# Reading a minibinder's interface with a DUF3806 protein

The starting design is a helical minibinder of 87 residues, set against a bacterial DUF3806 domain-containing protein. The structures and binding effects described here are model predictions, so experiments might show something different.

Target sequence: MSDEIPTRFDPLPAALQTHLQHQRSLIAARVAAGFPTLPVQWPLAASTLQRVIDAKLIDRADCDGWEALGVAFGDTLAQRVPGLAWMQVTDAWGIDAVLRYADSSLQIGASTLLLKRVEQGEIIDIAHLLAWLEEFVATRADDYA

Starting design: MRKSPRTLIEEAYNFLRELRKKSSSLYMSRRSLERIERALREEEMSLENAREAFKLAQEAYYLMRIPGHYAVMRVLLDALREEIEEA

In silico complex, binder last:
């Protein structure tokens, strides 16, 4: 039954675009400093994302750093999955940047995807997360149309 | 005694349904919620239906953008996995 409040999606406003770009720059700088012989290409390869985690380039308590790495992860995912695009979502839980599939109701909270796992003490497997999300969108997105 | 798979699935369903009241696109399709609801109406929940409901709730878990929602779902899904993977 329709007692649900509609979610609003909008193109990213300039302030959010700038914020995401700042987050991308932070991660690119961490990669360049931590792996000086590795060419930095954006989006980052899955293996590079994993190396950032495994080398502990982001302190466990650095929430802003984990959110920035989540944005980097989101860029890698969006490159692999046609139809994903960064959008502003507005609902009762806030105003955030998410990856939205096409014009559907499917949203992926990439900015906090890694942070939420770190907060729960989970071991992060980037390749697994990417593969799961790719397969999920490929097989389940029609349910969100 | 530990909670049954039905009880855990019901808790997850109620949590996700309440979240959708505040946002219609939040984490799980209406079709997926209806499939879980249908399984919960069974007098005795089969292992097959419990495994299907687990898979559907797990999709929401992967999509969540609010860390507090993720923390709640992780507790429920970890307990449920333990109950249905040992069967």
């Amino acid at each position: 039954m329709s007692d649900e409040i509609p979610t609003r999606f909008d193109p990213l406003p300039a302030a959010l675009q700038t914020h995401l770009q700042h987050q991308r720059s932070l991660i690119a700088a961490r990669v360049a400093a931590g792996f000086p012989t590795l060419p930095v290409q954006w989006p980052l390869a899955a293996s590079t994302l994993q190396r950032v985690i495994d080398a502990k380039l982001i302190d466990r308590a650095d929430c802003d750093g984990w959110e920035a790495l989540g944005v980097a992860f989101g860029d890698t995912l969006a490159q692999r999955v046609p139809g994903l695009a960064w959008m502003q979502v507005t609902d009762a839980w806030g105003i955030d940047a998410v990856l939205r599939y096409a014009d559907s109701s499917l949203q992926i909270g990439a900015s906090t995807l890694l942070l939420k796992r770190v907060e729960q003490g989970e071991i992060i497997d980037i390749a697994h997360l990417l593969a799961w999300l790719e397969e999920f969108v490929a097989t389940r997105a029609d349910d969100y149309a | 005694m530990r909670k049954s798979p039905r009880t855990l699935i019901e808790e997850a369903y109620n949590f996700l349904r309440e979240l959708r009241k505040k946002s219609s696109s939040l984490y799980m399709s209406r079709r997926s919620l209806e499939r879980i609801e249908r399984a919960l109406r069974e007098e005795e929940m089969s292992l097959e239906n419990a495994r299907e409901a687990f898979k559907l709730a797990q999709e929401a878990y992967y999509l969540m953008r609010i860390p507090g929602h993720y923390a709640v779902m992780r507790v429920l899904l970890d307990a449920l996995r333990e109950e249905i993977e040992e069967a």

The end of the binder's first helix and the following loop lie against the target's N-terminal stretch and its loop residue Trp93. The second helix sits by target Arg140 and Asp143, and the third meets a hydrophobic surface around target Trp132 and Phe136. From the next loop, binder Arg65 pairs with target Asp91 and Asp96, while the fourth helix reaches target Gln120 and Glu122.

Each trial makes one or more swaps in the binder, starting from the best design so far, and is judged against that design.

## The hydrophobic surface and the binder's loops

Problem: What does Leu63Ile do in the third helix?

Solution: It is predicted to boost binding greatly. Isoleucine keeps the backbone hydrogen bond with target Gly109 and the contact with Phe136, and adds packing against target Ile108. Binder Glu59 also gains a hydrogen bond to target Tyr144. Branching closer to the backbone may fit the surface better in this setting. The swap is carried forward.

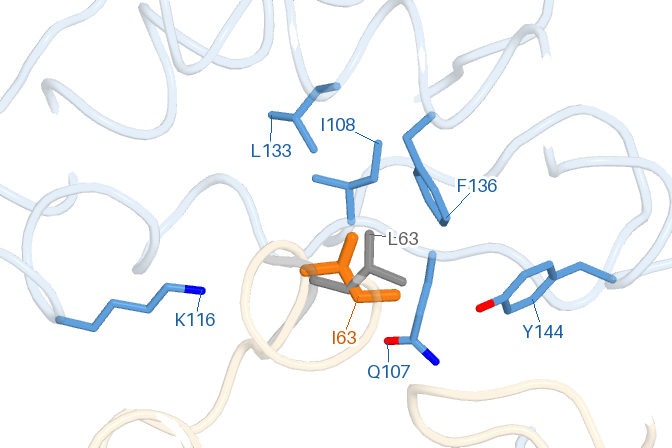
Leu63Ile, with the old side chain in gray, the new one in orange, and target residues including Ile108 and Phe136 in blue. These views use one predicted model apiece and draw its polar contacts as dashes; only those that persist from model to model count as bonds in the text.

Problem: How does Lys22Met fare in the first helix?

Solution: Predicted affinity is much lower. Methionine rests against target Ala92 and Trp93 just as lysine does, so the local contacts do not explain the drop. Farther away, binder Glu59 loses its bond to target Tyr144, and binder Pro67 leaves target Lys116.

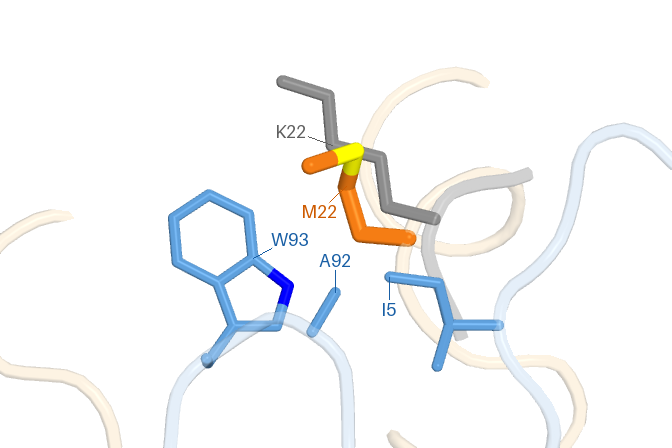
Lys22Met beside target Ile5, Ala92 and Trp93.

Problem: What happens with Met28Trp, in the loop after the first helix?

Solution: The swap is predicted to diminish binding sharply. Methionine only grazes target Tyr144, and the tryptophan variant cannot be placed reliably on the target. The large ring may be hard for this loop to accommodate.

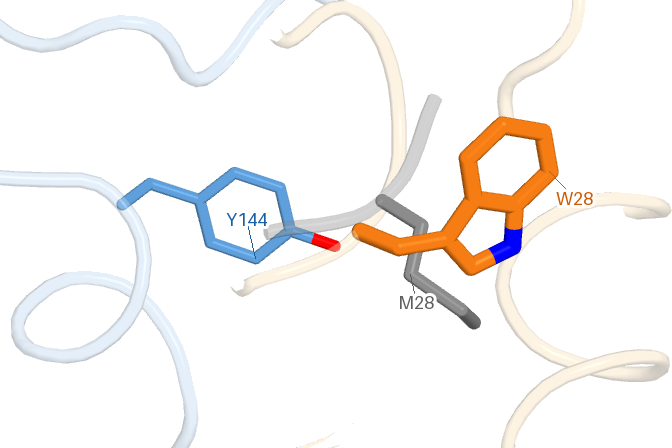
Met28Trp near target Tyr144.

Problem: What is the effect of Lys22Tyr?

Solution: Predicted affinity is lower. Tyrosine keeps the packing against target Ala92 and Trp93 and even adds a backbone hydrogen bond with Ala92. Since methionine also does poorly here, lysine's charge may matter, although the contacts show no partner for it.

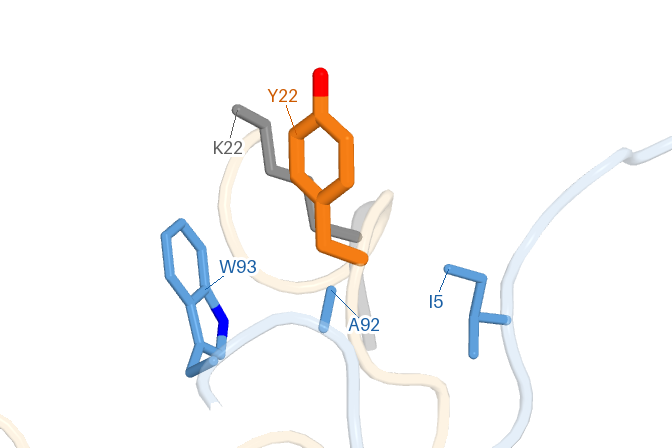
Lys22Tyr with target Ile5, Ala92 and Trp93.

Problem: How does Met64Gln affect the design, just past the third helix?

Solution: It is predicted to diminish binding greatly. Methionine bonds to target Lys116 through its backbone, which glutamine could also do, yet the variant has no dependable bound structure. Perhaps the nonpolar side chain helps shape the loop.

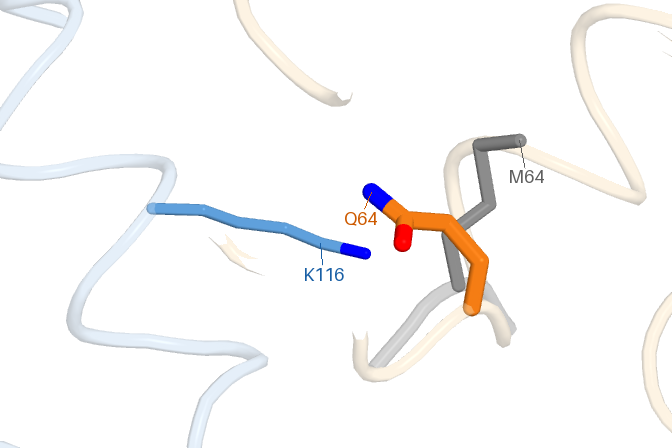
Met64Gln next to target Lys116.

Problem: What comes of combining Met28Ile/Arg31Lys/Ile63Leu?

Solution: Predicted affinity is higher. In the second helix, Lys31 forms a salt bridge with target Asp143, which arginine only brushed. Ile28 stays marginal at target Tyr144, and the restored Leu63 lies against target Leu106, Ile108 and Phe136. Binder Arg35 no longer crowds the like-charged target Arg140, though binder Lys55 now does.

No single swap can take the credit, so this does not show that leucine beats isoleucine. All three are carried forward.

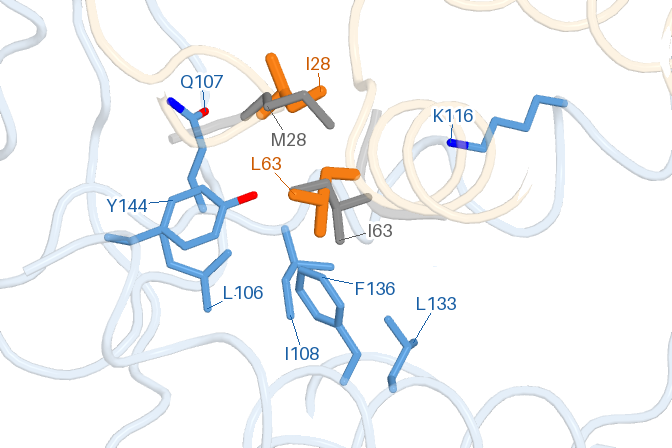
Ile63Leu and Met28Ile among target residues including Leu106, Ile108, Phe136 and Tyr144.

Problem: How does Ile28Val/Arg30Lys/Leu63Phe compare?

Solution: Its predicted affinity is far lower. Lys30, in the second helix, loses arginine's salt bridge with target Glu4, while Val28 remains peripheral. Phe63 reaches farther, to target Trp132 and Leu133, but gives up the backbone bond with Gly109. The extra packing may not repay the lost polar contacts.

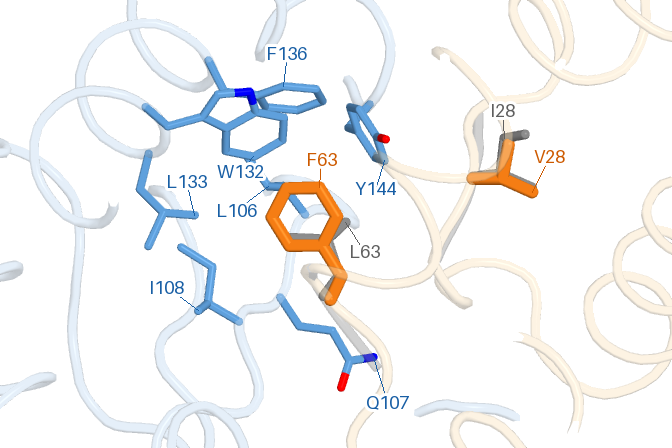
Leu63Phe and Ile28Val with target residues including Ile108, Trp132, Phe136 and Tyr144.

Problem: What does Leu26Ala do in the loop after the first helix?

Solution: This swap is predicted to boost binding. Alanine still touches target Trp93, and its neighbors gain contacts: binder Arg20 packs against target Glu4, binder Lys21 makes a backbone bond with target Ile5, and binder Ser23 bonds to target Asp91. A smaller side chain plausibly lets the loop settle closer. Ala26 joins the best design so far.

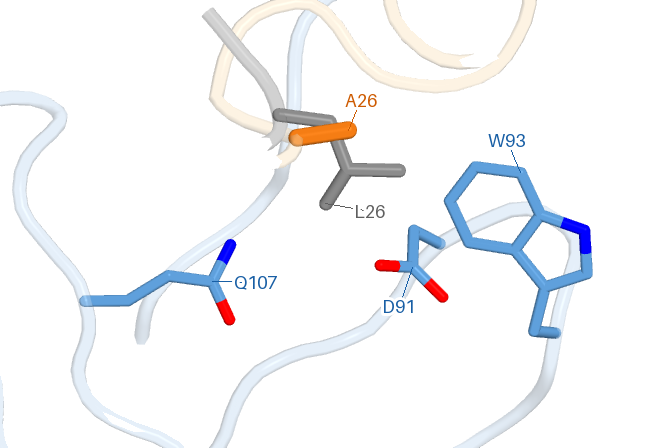
Leu26Ala beside target Asp91, Trp93 and Gln107.

## Polar contacts across the interface

Problem: What follows from Ser24His/Ser25Leu/Tyr70Trp?

Solution: Together they are predicted to diminish binding greatly. The two loop serines hydrogen-bond with target Ile5, Thr7 and Gln107, and their replacements keep none of those bonds. In the fourth helix, Trp70 adds packing against target Thr112 and Gln120. The disrupted loop is a likely cause, though the swaps are not tested separately.

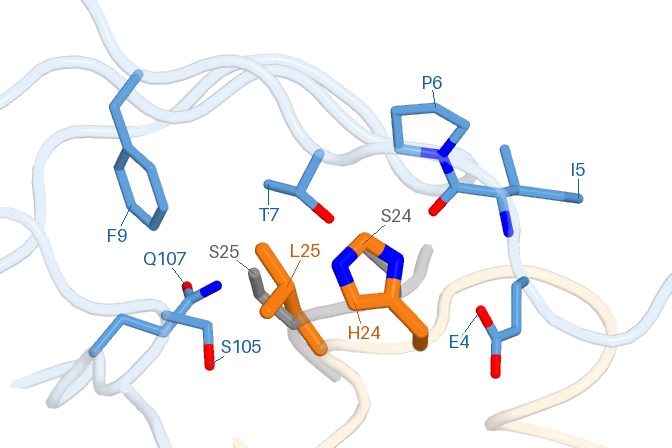
Ser25Leu and Ser24His with target residues including Ile5, Thr7, Phe9 and Gln107.

Problem: How does the design respond to Tyr61His/Arg65Val/Arg74Met?

Solution: Predicted affinity is much lower. Val65 loses the salt bridges with target Asp91 and Asp96, and Met74 loses the one with target Glu122. Binder position 61 hardly meets target Lys116 with either side chain. Leaving these acidic groups without positive partners probably contributes to the loss.

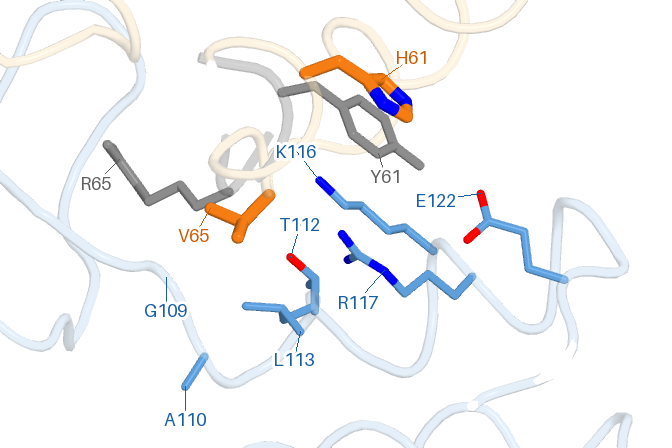
Arg65Val and Tyr61His near target residues including Gly109, Thr112 and Lys116.

Problem: What does Arg74Ala do by itself in the fourth helix?

Solution: It is predicted to diminish binding. Alanine stays in contact with target Gln120 but cannot pair with Glu122, which suggests that this salt bridge is useful. Across the interface, binder Ser23 also loses its hold on target Asp91.

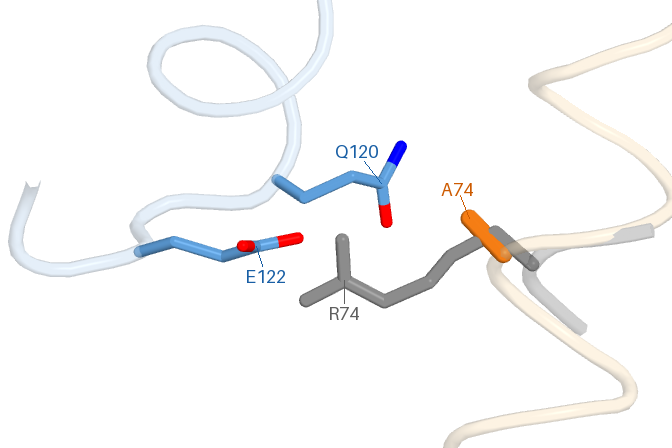
Arg74Ala facing target Gln120 and Glu122.

Problem: What happens when Arg20Glu reverses a charge in the first helix?

Solution: Predicted affinity is lower. Arginine forms a salt bridge with target Glu4, whereas glutamate finds no lasting partner and may be repelled. The backbone bonds from binder Lys21 and Ser24 to target Ile5 also disappear, as though the charge pair helps hold this stretch in place.

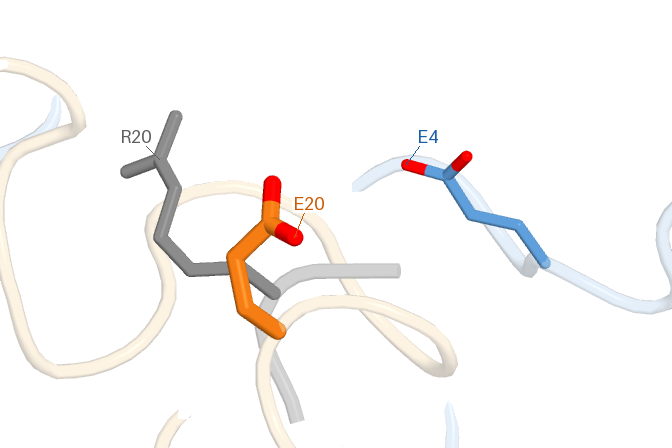
Arg20Glu near target Glu4.

## The third helix and the serine loop

Problem: What is the result of Tyr62Phe, which removes a hydroxyl from the third helix?

Solution: Predicted affinity is essentially unchanged. Phenylalanine keeps the backbone bond to target Lys116 and the packing against Leu129 and Trp132, adding contacts with target Arg117 and Leu133. The ring seems to matter more than the hydroxyl. The best design so far retains tyrosine.

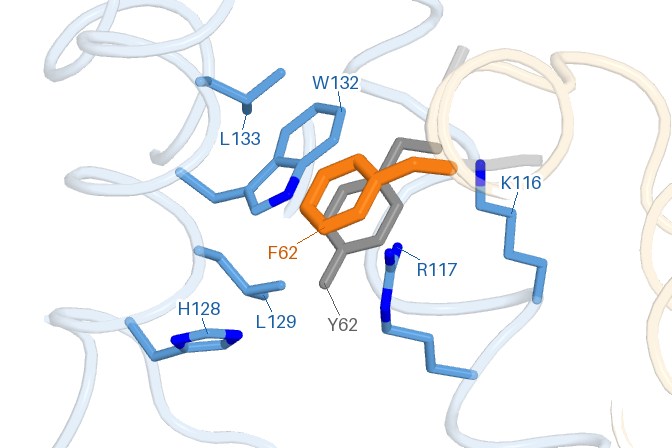
Tyr62Phe among target residues including Arg117, Leu129, Trp132 and Leu133.

Problem: How does Lys22Arg/Ser24Gly/Leu63Thr fare?

Solution: The combination is predicted to diminish binding. Arg22 stays on target Trp93 and gains a backbone bond with Ile5, but Gly24 loses serine's bonds to target Ile5 and Thr7. Thr63 retains most of leucine's contacts, apart from target Tyr144. A floppier loop or a hydroxyl on the hydrophobic surface could each be responsible.

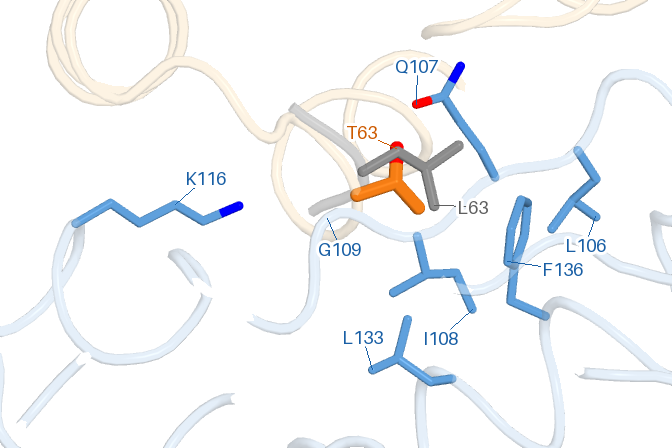
Leu63Thr with target residues including Ile108, Gly109 and Phe136.

Problem: What does Ser24Pro do alone?

Solution: Predicted affinity is lower. Proline has neither a hydroxyl nor a backbone NH, and the hydrogen bonds with target Ile5 and Thr7 vanish, along with binder Arg20's salt bridge to target Glu4. The histidine and glycine variants lose these too, suggesting that serine's small polar side chain is what suits the site.

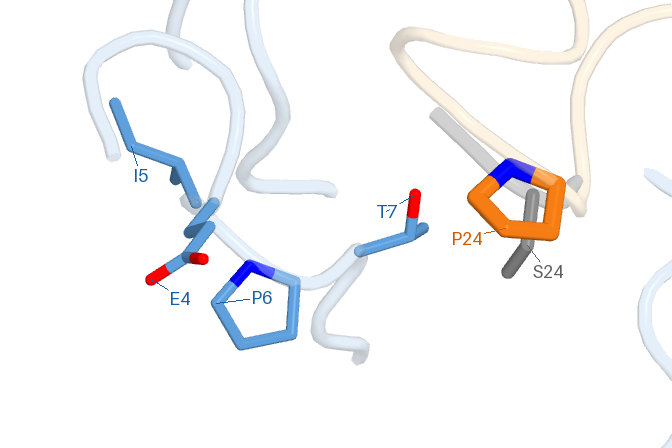
Ser24Pro beside target Glu4, Ile5, Pro6 and Thr7.

Problem: What is the effect of Ser24Met/Leu56Tyr/Met64Trp?

Solution: These swaps are predicted to diminish binding sharply. Met24 only skims target Glu4 and Thr7, without serine's hydrogen bonds, and binder Ser25 loosens from that threonine too. Tyr56 remains at the fringe of target Arg140, and Trp64 keeps the backbone bond to target Lys116. The visible losses cluster in the serine loop, though added bulk elsewhere may contribute.

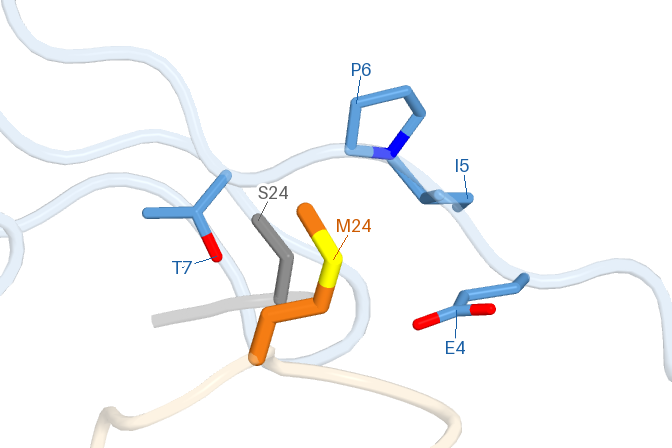
Ser24Met alongside target Glu4, Ile5, Pro6 and Thr7.

## Around target Arg140 and Trp93

Problem: What comes of Ser25Asn/Ser29Met/Glu59Ser?

Solution: Predicted affinity is far lower. Before the swaps, Ser25 bonds to target Thr7 and Gln107, Ser29 rests on target Asp143 and Tyr144, and Glu59 pairs with target Arg140. The variant's placement is too uncertain to show which contacts survive or which swap matters most.

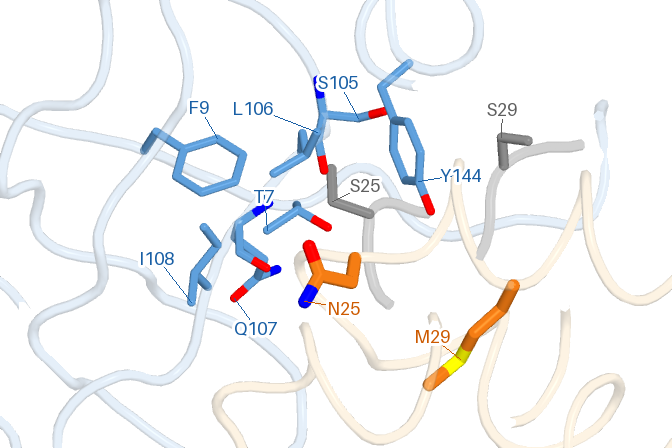
Ser25Asn and Ser29Met, laid onto the earlier design's pose, with target residues including Thr7, Gln107 and Tyr144.

Problem: How does Leu56Lys play out in the third helix?

Solution: It is predicted to diminish binding. Leucine makes only glancing contact with target Arg140, while lysine brings a positive charge close to it, making repulsion a reasonable explanation. Binder Leu63 also shifts from target Ile108 to Leu106.

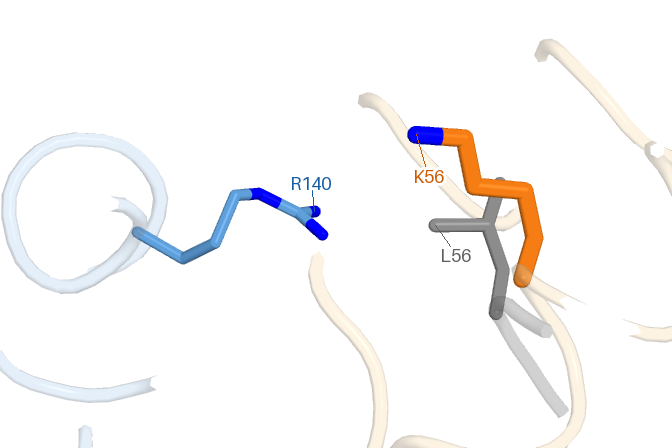
Leu56Lys near target Arg140.

Problem: What does His69Phe do in the fourth helix?

Solution: Predicted affinity is much lower. Either ring lies against target Trp93, but with phenylalanine, binder Leu19, Ser23 and Ala26 all lose contact with that tryptophan. The slightly larger, nonpolar ring may disturb the way these residues fit around it.

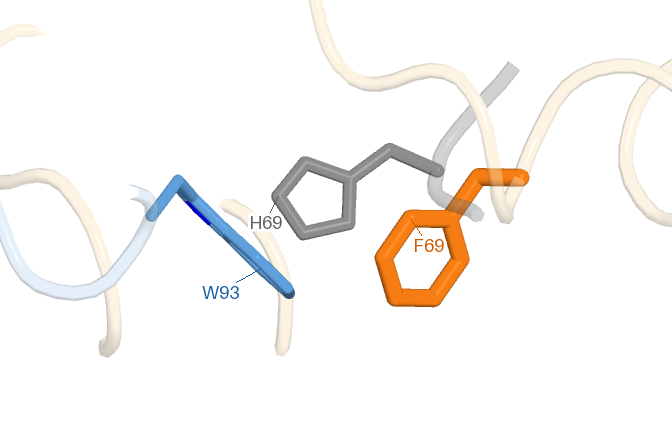
His69Phe against target Trp93.

## The whole interface

The best design overall is the one produced by the Leu26Ala trial, with a predicted affinity far higher than the start's. It differs from the start by Leu26Ala/Met28Ile/Arg31Lys, position 63 having returned to leucine.

Final design: MRKSPRTLIEEAYNFLRELRKKSSSAYISRKSLERIERALREEEMSLENAREAFKLAQEAYYLMRIPGHYAVMRVLLDALREEIEEA

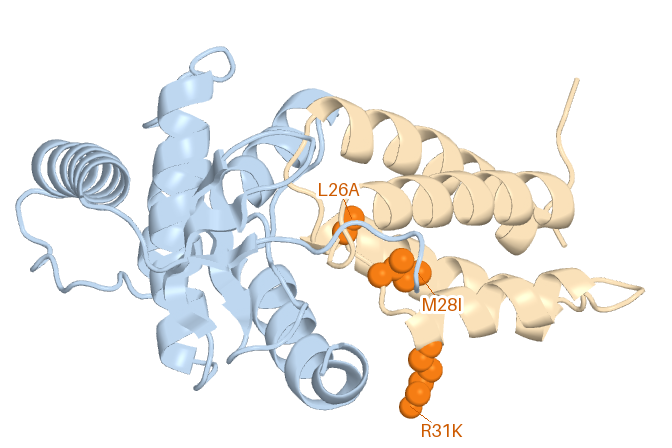
The final complex, with the target in pale blue, the binder in pale orange, and side chains that differ from the start as orange spheres.

On the target's hydrophobic surface, the predictions favor a medium aliphatic side chain at binder position 63. Isoleucine wins the only direct comparison with leucine, while phenylalanine and threonine appear only in combinations that do worse. Position 62 accepts tyrosine or phenylalanine.

Around target Trp93, they favor a small alanine at binder position 26, together with Lys22 and His69. Along the target's N-terminal stretch, they favor small hydrogen-bonding residues, namely binder Ser23, Ser24 and Ser25, with the most direct evidence for Ser24.

They also favor matched charges. Positive side chains at binder positions 20 and 30 meet target Glu4, while those at 31, 65 and 74 meet target Asp143, the Asp91 and Asp96 pair, and Glu122, respectively. Binder Glu59 complements target Arg140. Of these, only Arg20 and Arg74 are tested by single swaps.

The predictions argue against placing like charges beside target Glu4 or Arg140, a bulky ring at binder position 28, or glutamine in place of Met64. Above all, they favor keeping the loop's hydrogen bonds and the surrounding salt bridges over trading them for more packing.